The target is the UPF0260 protein Sbal_1871 from Shewanella baltica.

Target sequence: MAFWQSKTLAQMSATEWESLCDGCGKCCLNKLIDDETEDLYYTNAACLLLDHQTAGCQHYSDRFTHVPQCTVITIDNIHELTWLPDSCAYRRLAAGRELPSWHPLLTGSKEAMHLAGMSIQGKVVDERRVKDIEDHIVLWPLKDVD

Starting nanobody binder, numbered sequentially along the chain: EVQLVESGGGVVQPGGSLRLSCAASGFTLGDYAMYWYRQAAGIERELIAAIRTSGRTNYVDSVKGRFTISRDNSENTMYLQMNSLRAEDTGLYYCARRDYEKRGNIIRWPNIWGQGTLVTVSS

Computed backbone of the complex, before any changes:
Amino acid sequence: MAFWQSKTLAQMSATEWESLCDGCGKCCLNKLIDDETEDLYYTNAACLLLDHQTAGCQHYSDRFTHVPQCTVITIDNIHELTWLPDSCAYRRLAAGRELPSWHPLLTGSKEAMHLAGMSIQGKVVDERRVKDIEDHIVLWPLKDVD
Amino acid sequence: EVQLVESGGGVVQPGGSLRLSCAASGFTLGDYAMYWYRQAAGIERELIAAIRTSGRTNYVDSVKGRFTISRDNSENTMYLQMNSLRAEDTGLYYCARRDYEKRGNIIRWPNIWGQGTLVTVSS
């Protein structure tokens, strides 16, 4: 029985917790939250540290030196991160759902995730090149995954 | 202090025209995407037209072809030319600017609103 099936989120080691991240890169996209309606919009404007090909953070271990307000997903804040996409393993497991079939823990690599179109690979622009963020609103990060 | 003041509303017959103005102060209007909203009695405000910093424009289908959003950066003023007015265009018209508050990769998207200008299309 795999650890994510036999353990609660609180019972996971730090290594197990980190391994839940599929590396999709969606959480590193700039997101707009409408102040009047609370509606969430994802953009294709990616954090300056994001590698557009691998979907990985180029400075993960020291990312807070470069981006002080970068979000860390923890057992304590997971329920407050309402902007996480439906595909995110942390959100799915917190809601009692299974990992998607393409998840790297099930397949051994990110390849199936990229091929399924579930990562930012090839779909984003560097946030520093963006003039008008609203022109960069996209729908694909919020695509439902069941 | 950032302020938006709408003017140009009034009473008009169906098929008529009006030109609304939105005078901006406290910022350079051309540096921001700008918006027109309208609100009929008992209904939420609805976005009807936008002009991007590039000058690119967008409209909701119900006004497309009849309304034109534009701006004059030398006067720091945005306009809404409304032609072929219909009774359903009656309402309070607001201009707005988004006031982005970025915290990490989360951007709060509050509006800065004017006070509104009333358009009445009498049948």

Every structure and every effect on binding described here is computed, not measured in an experiment.

Should the N105P/P110T mutant of the binder bind the target worse than the starting design, our first reference?

Result: No, it is predicted to bind far better, and it becomes the reference. Both mutations lie in the binder's CDR3 loop. Pro105 keeps the backbone hydrogen bond to target Lys31 but gives up the asparagine's contacts with target Cys27, Leu29 and Asn30. Thr110 rests against target Asp35, as the old proline did. These contacts do not explain so large a gain; moving the rigid proline may favor a loop shape that fits.

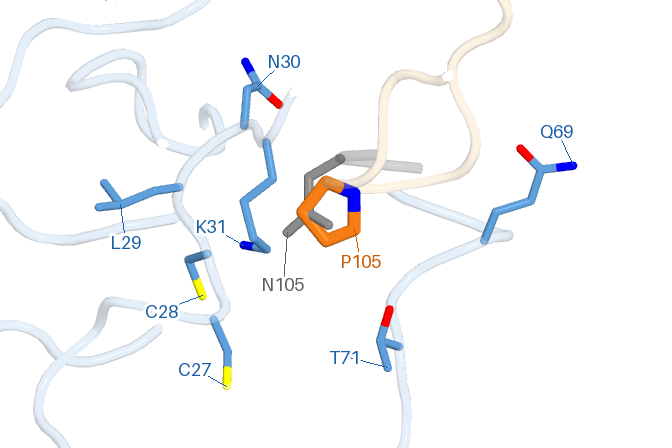
N105P is shown near target Cys27, Leu29, Asn30 and Lys31, with the old side chain gray, the new one orange and target residues blue. The close-ups each come from a single predicted structure, whose polar contacts are dashed; the description keeps to bonds found in a majority of the models.

Would P105F/I107Y tighten or loosen the grip on the target?

Result: Loosen it, by prediction. Binder Phe105 adds contacts with target Asn30, Cys47 and Val67, while Tyr107 touches the same target residues as the isoleucine: Asn30, Leu32 and Ile133. More contact need not mean a better fit. The cost may come from losing proline's rigidity or from accommodating larger rings.

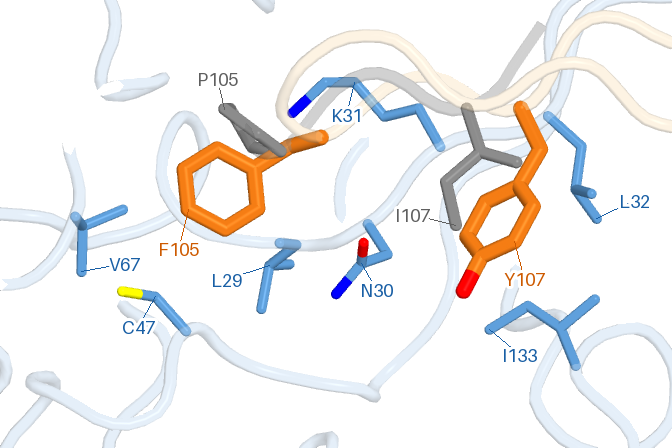
P105F/I107Y is shown with target Asn30, Leu32, Cys47, Val67 and Ile133.

Is it correct to say that I106Y/W109N outperforms the reference in binding the target?

Result: Incorrect; it is predicted to underperform. Binder Tyr106 still lies against target Lys31 and Trp83, and also reaches Ile33. Asn109 retains the backbone bonds but loses the tryptophan's packing against target Ile33 and Asp34. A small polar side chain may cover this surface poorly, even with a new hydrogen bond to the backbone of target Asp35.

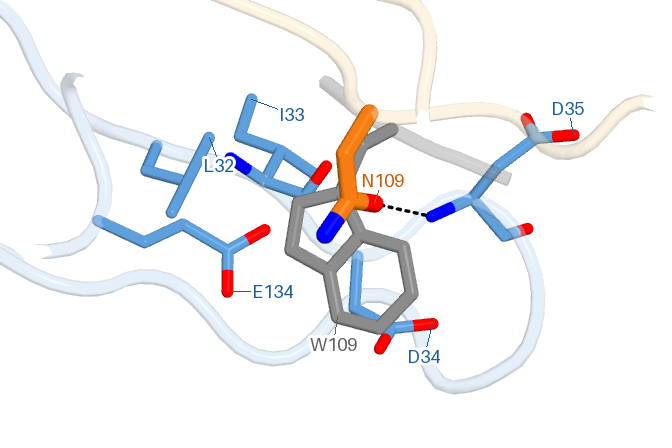
W109N is shown with target Leu32, Ile33, Asp34 and Asp35.

Should W109F/N111R bind the target worse than the reference?

Result: No, it is expected to bind slightly better, and both mutations are carried forward. Binder Phe109 preserves the tryptophan's contacts with target Leu32, Ile33 and Asp34, so a smaller aromatic ring seems sufficient. Where Asn111 had no lasting partner, Arg111 forms salt bridges with target Asp34 and Glu36. That charge pairing plausibly helps, though this mutant cannot separate the two changes.

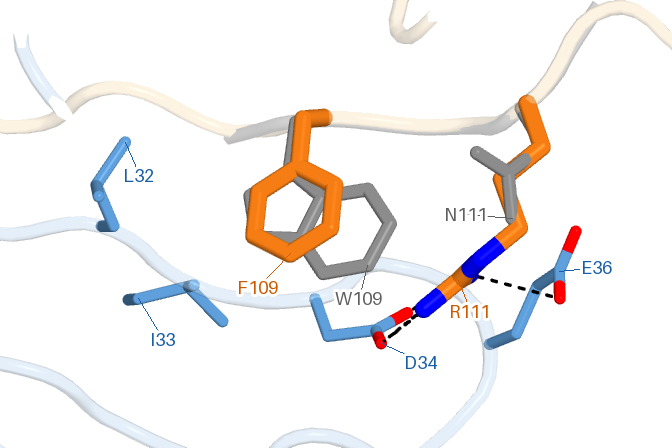
W109F/N111R is shown with target Leu32, Ile33, Asp34 and Glu36.

Would K102R/R111N tighten or loosen the binder's hold?

Result: Neither, according to the prediction, so the reference stays. Binder Arg102 repeats the lysine's hydrogen bond to target Asn30 and its salt bridge to Glu127. Asn111 loses the bridges to target Asp34 and Glu36 and only grazes the latter, which suggests that those bridges contribute modestly at most.

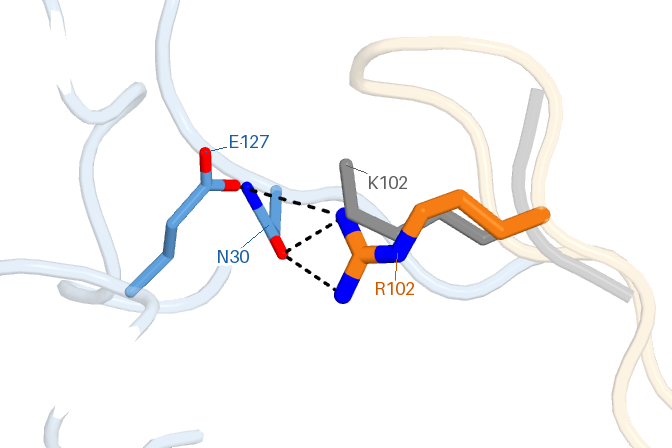
K102R is shown with target Asn30 and Glu127.

Is it correct that E101D outperforms the reference?

Result: Correct; its computed binding is slightly better, and it becomes the reference. Neither glutamate nor the shorter aspartate at this CDR3 position makes sustained contact with the target. Direct contacts therefore do not explain the gain, although an effect on loop shape is possible.

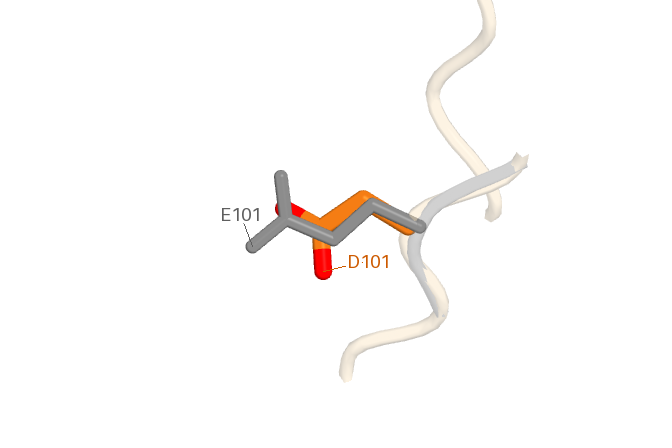
E101D is shown with no target residue close enough to draw.

Should we expect T53S/R56G to bind worse than the reference?

Result: Yes, it is predicted to bind worse. In the binder's CDR2, Ser53 keeps a backbone hydrogen bond to target Asp132 but loses the threonine's packing there, and Gly56 cannot replace the arginine's salt bridge to target Asp135. Binder Arg52 also loses its bridges to target Asp132 and Glu134, and binder Tyr35 its hydrogen bond to Glu134. A thinner polar network over this acidic patch is the likely cause.

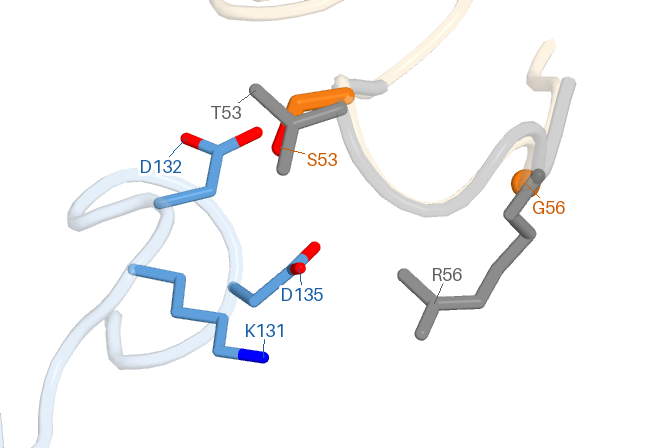
T53S/R56G is shown with target Lys131, Asp132 and Asp135.

Would D101K/R111N strengthen or weaken the grip on the target?

Result: Likely neither; modelled binding is about the same, and the reference is retained. Binder position 101 still has no regular target partner after its charge is reversed. Asn111 gives up the salt bridges to target Asp34 and Glu36, while binder Phe109 and Thr110 gain contacts with target Tyr41 and Asp35, respectively. The contacts alone do not explain the even outcome.

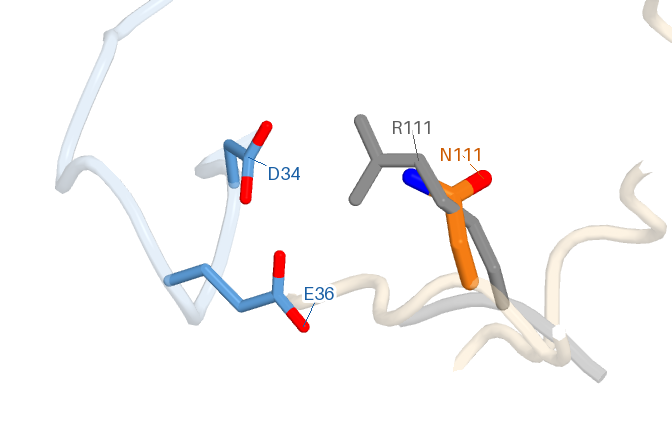
R111N is shown with target Asp34 and Glu36.

Is it correct to say that K102Y/I107L binds better than the reference?

Result: Incorrect; predicted binding is worse. Binder Tyr102 offers target Glu127 a neutral hydrogen bond in place of a salt bridge. Leu107 keeps the isoleucine's partners, but neighboring Ile106 no longer rests on target Lys31. The lost charge, the altered branching of the side chain, or both could be responsible.

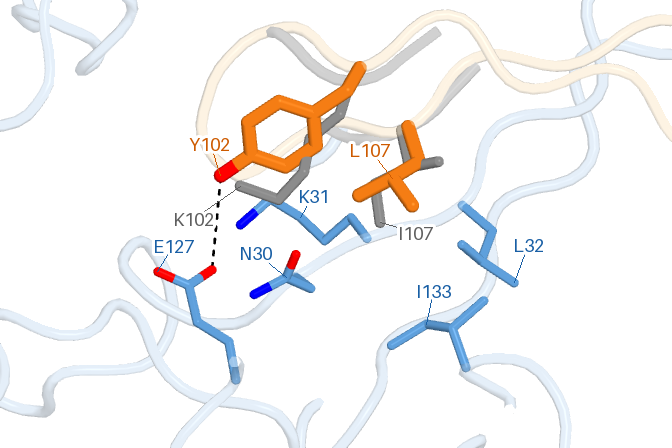
K102Y/I107L is shown with target Asn30, Leu32, Glu127 and Ile133.

Should the R108W mutant bind the target less well than the reference?

Result: Yes, its computed binding is worse. Binder Arg108 lies along target Ile33 and Asp35 and forms salt bridges with Asp35 and Glu38. Tryptophan keeps only the Ile33 contact. This acidic site appears to favor a long, positive side chain, whose role a large neutral ring cannot fill.

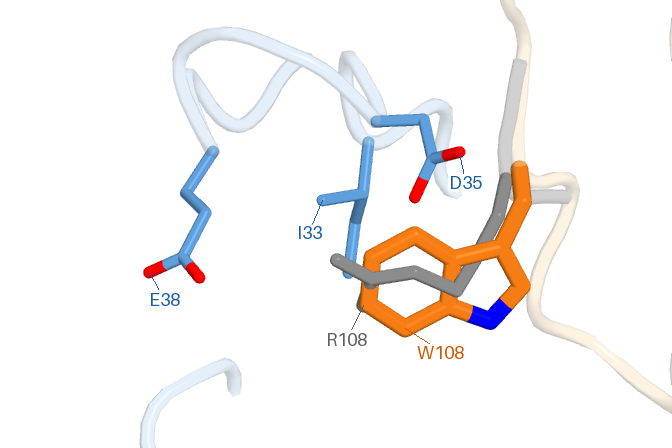
R108W is shown with target Ile33, Asp35 and Glu38.

Would F109W/R111N tighten or loosen the grip?

Result: Loosen it slightly, in the prediction. Restoring these starting residues preserves the backbone bonds of binder position 109, but removes its packing against target Ile33 and the salt bridges from position 111 to target Asp34 and Glu36. The small loss mirrors the small gain from the opposite pair of mutations.

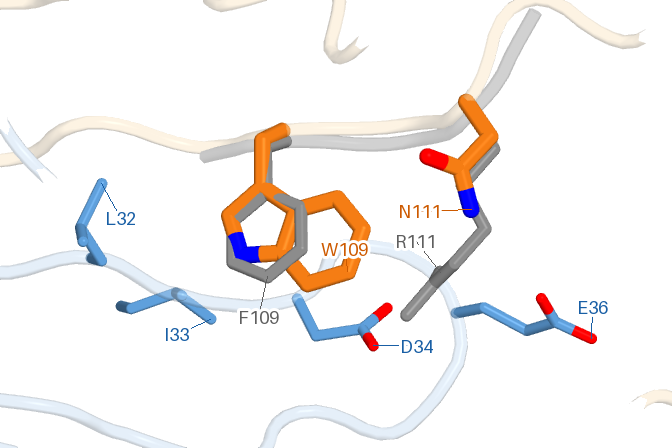
F109W/R111N is shown with target Leu32, Ile33, Asp34 and Glu36.

Is it correct that R103Q outperforms the reference?

Result: Incorrect; predicted performance is on par, and the mutation is not kept. Binder Gln103 lies against target Gln69, as the arginine does, and adds a hydrogen bond to it. Elsewhere, binder Arg56 loses its bridge to target Asp135. A positive charge seems unnecessary at position 103, whose partner is uncharged.

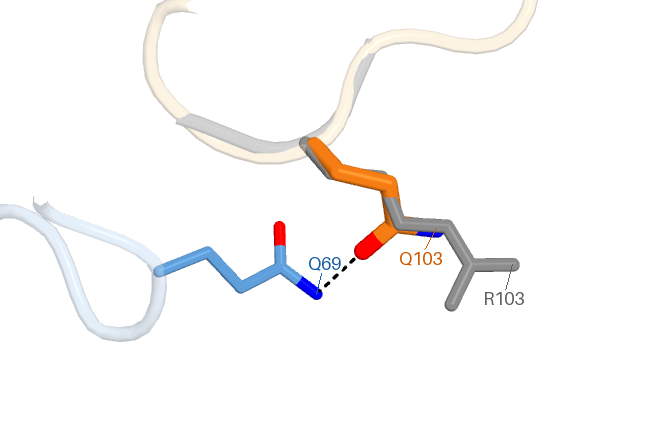
R103Q is shown with target Gln69.

Should R52Y/R108I bind the target worse than the reference?

Result: Yes, it is predicted to bind far worse. Binder Arg52 forms salt bridges with target Asp132, Glu134 and Asp135, whereas tyrosine merely brushes Glu134. Ile108 still touches target Asp35 but cannot pair by charge with it or with Glu38. Removing positive charge from both acidic patches probably explains the large loss, though each mutation's share is unknown.

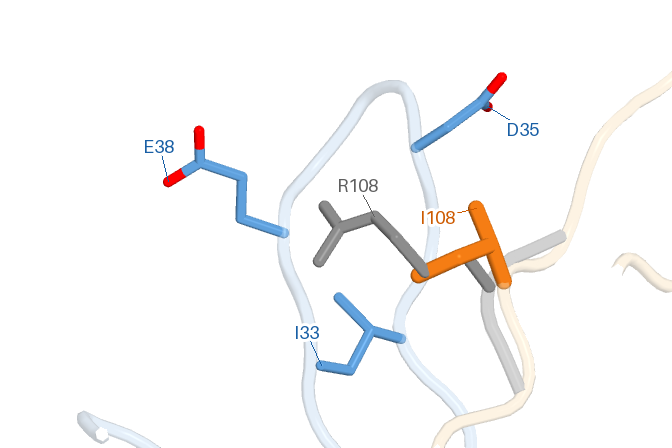
R108I is shown with target Ile33, Asp35 and Glu38.

Would I106V tighten or loosen the hold on the target?

Result: Neither, as modelled, and the reference keeps Ile106. Valine is one carbon smaller yet still nestles against target Lys31 and Trp83. Either branched hydrophobic side chain appears adequate for this surface.

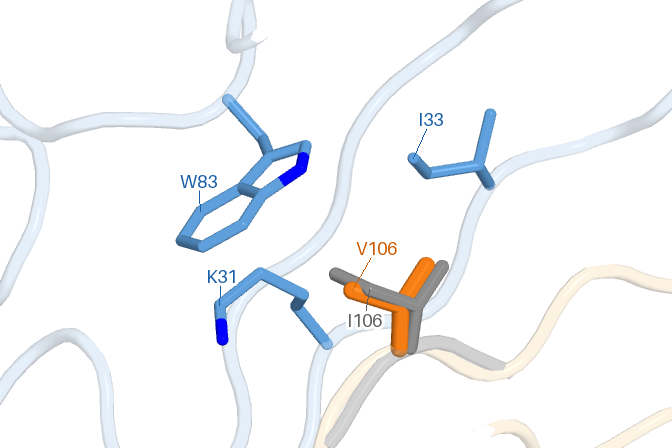
I106V is shown with target Lys31, Ile33 and Trp83.

Is it correct to say that K102R alone outperforms the reference?

Result: Incorrect; expected binding is about equal, so Lys102 stays. Binder Arg102 maintains the salt bridge to target Glu127 and adds a hydrogen bond to target Asn30, without evident benefit. The positive charge seems to matter more than which residue supplies it.

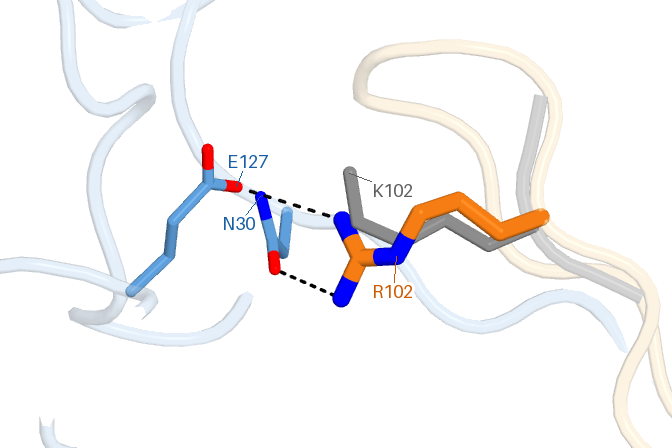
K102R is shown beside target Asn30 and Glu127.

Should we expect I107Q to bind worse than the reference?

Result: Yes, far worse by prediction. Binder Ile107 fits against target Asn30, Leu32 and Ile133. Glutamine keeps the backbone bonds and the Leu32 contact, and hydrogen-bonds to Asn30, but loses Ile133. The salt bridge from binder Lys102 to target Glu127 also disappears. A polar amide probably suits this hydrophobic spot poorly, since it must shed water for little return.

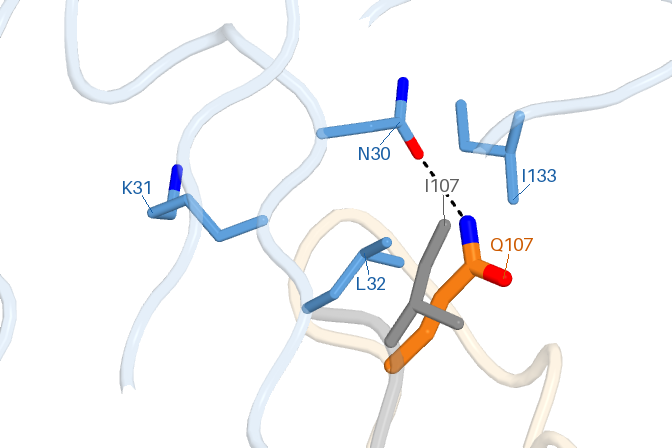
I107Q is shown with target Asn30, Lys31, Leu32 and Ile133.

Would R111N by itself tighten or loosen the grip?

Result: Probably loosen it, though the prediction is uncertain, and the reference stays. Binder Asn111 loses the arginine's salt bridges to target Asp34 and Glu36 and finds no stable replacement. Since paired mutants containing R111N come out level or slightly worse, any benefit from the arginine is likely small.

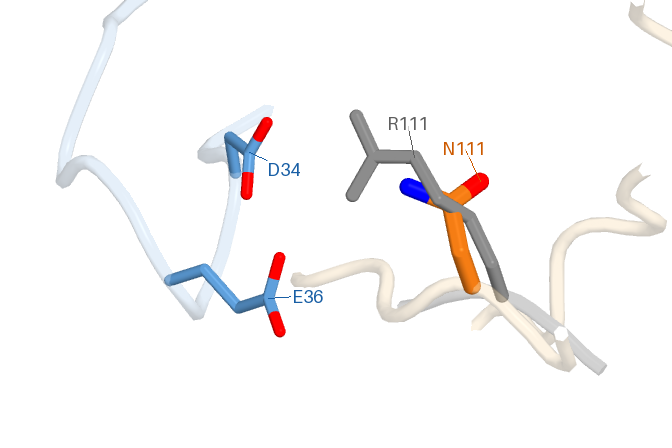
R111N is shown beside target Asp34 and Glu36.

The best design overall carries E101D/N105P/W109F/P110T/N111R. It is predicted to bind far better than the starting nanobody, and its interface is modelled with confidence.

Final sequence: EVQLVESGGGVVQPGGSLRLSCAASGFTLGDYAMYWYRQAAGIERELIAAIRTSGRTNYVDSVKGRFTISRDNSENTMYLQMNSLRAEDTGLYYCARRDYDKRGPIIRFTRIWGQGTLVTVSS

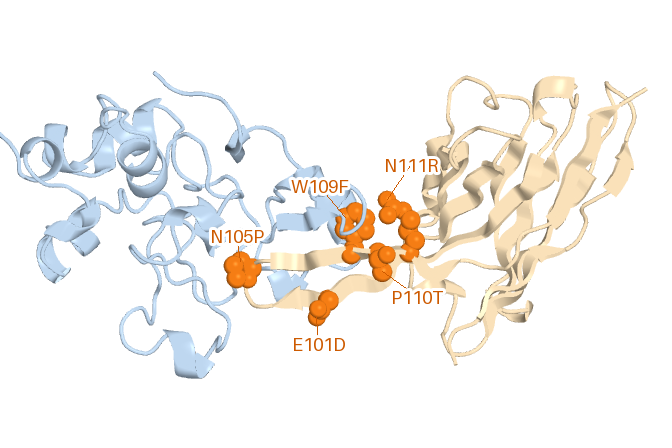
The whole final complex is shown with the target pale blue, the binder pale orange and the side chains that differ from the start as orange spheres.

What does this target want from a binder?

The predictions favor a CDR3 whose backbone pairs with target Lys31, Ile33 and Asp35 through binder positions 105, 107 and 109. Along this stretch they favor nonpolar side chains: isoleucine at 107 against target Leu32 and Ile133, isoleucine or valine at 106 against target Trp83, and an aromatic ring at 109. Binder Pro105 and Thr110 bring the largest predicted gain, as a pair, and Asp101 adds a little without direct contact.

Around this core, the predictions favor positive charges facing the target's acids. Binder Arg52, Arg56 and Arg98 meet the target patch of Asp132, Glu134 and Asp135, lysine or arginine at 102 meets target Glu127, and binder Arg108 meets target Asp35 and Glu38. Binder Arg111 probably offers a smaller benefit, while position 103 accepts glutamine.

The clearest changes to avoid in the binder are polar glutamine at 107 and a neutral replacement for Arg108. Removing the charge at 52, 56 or 102, putting large rings at 105 to 107, and shrinking 109 to asparagine also accompany weaker predicted binding, although each is seen only alongside another mutation.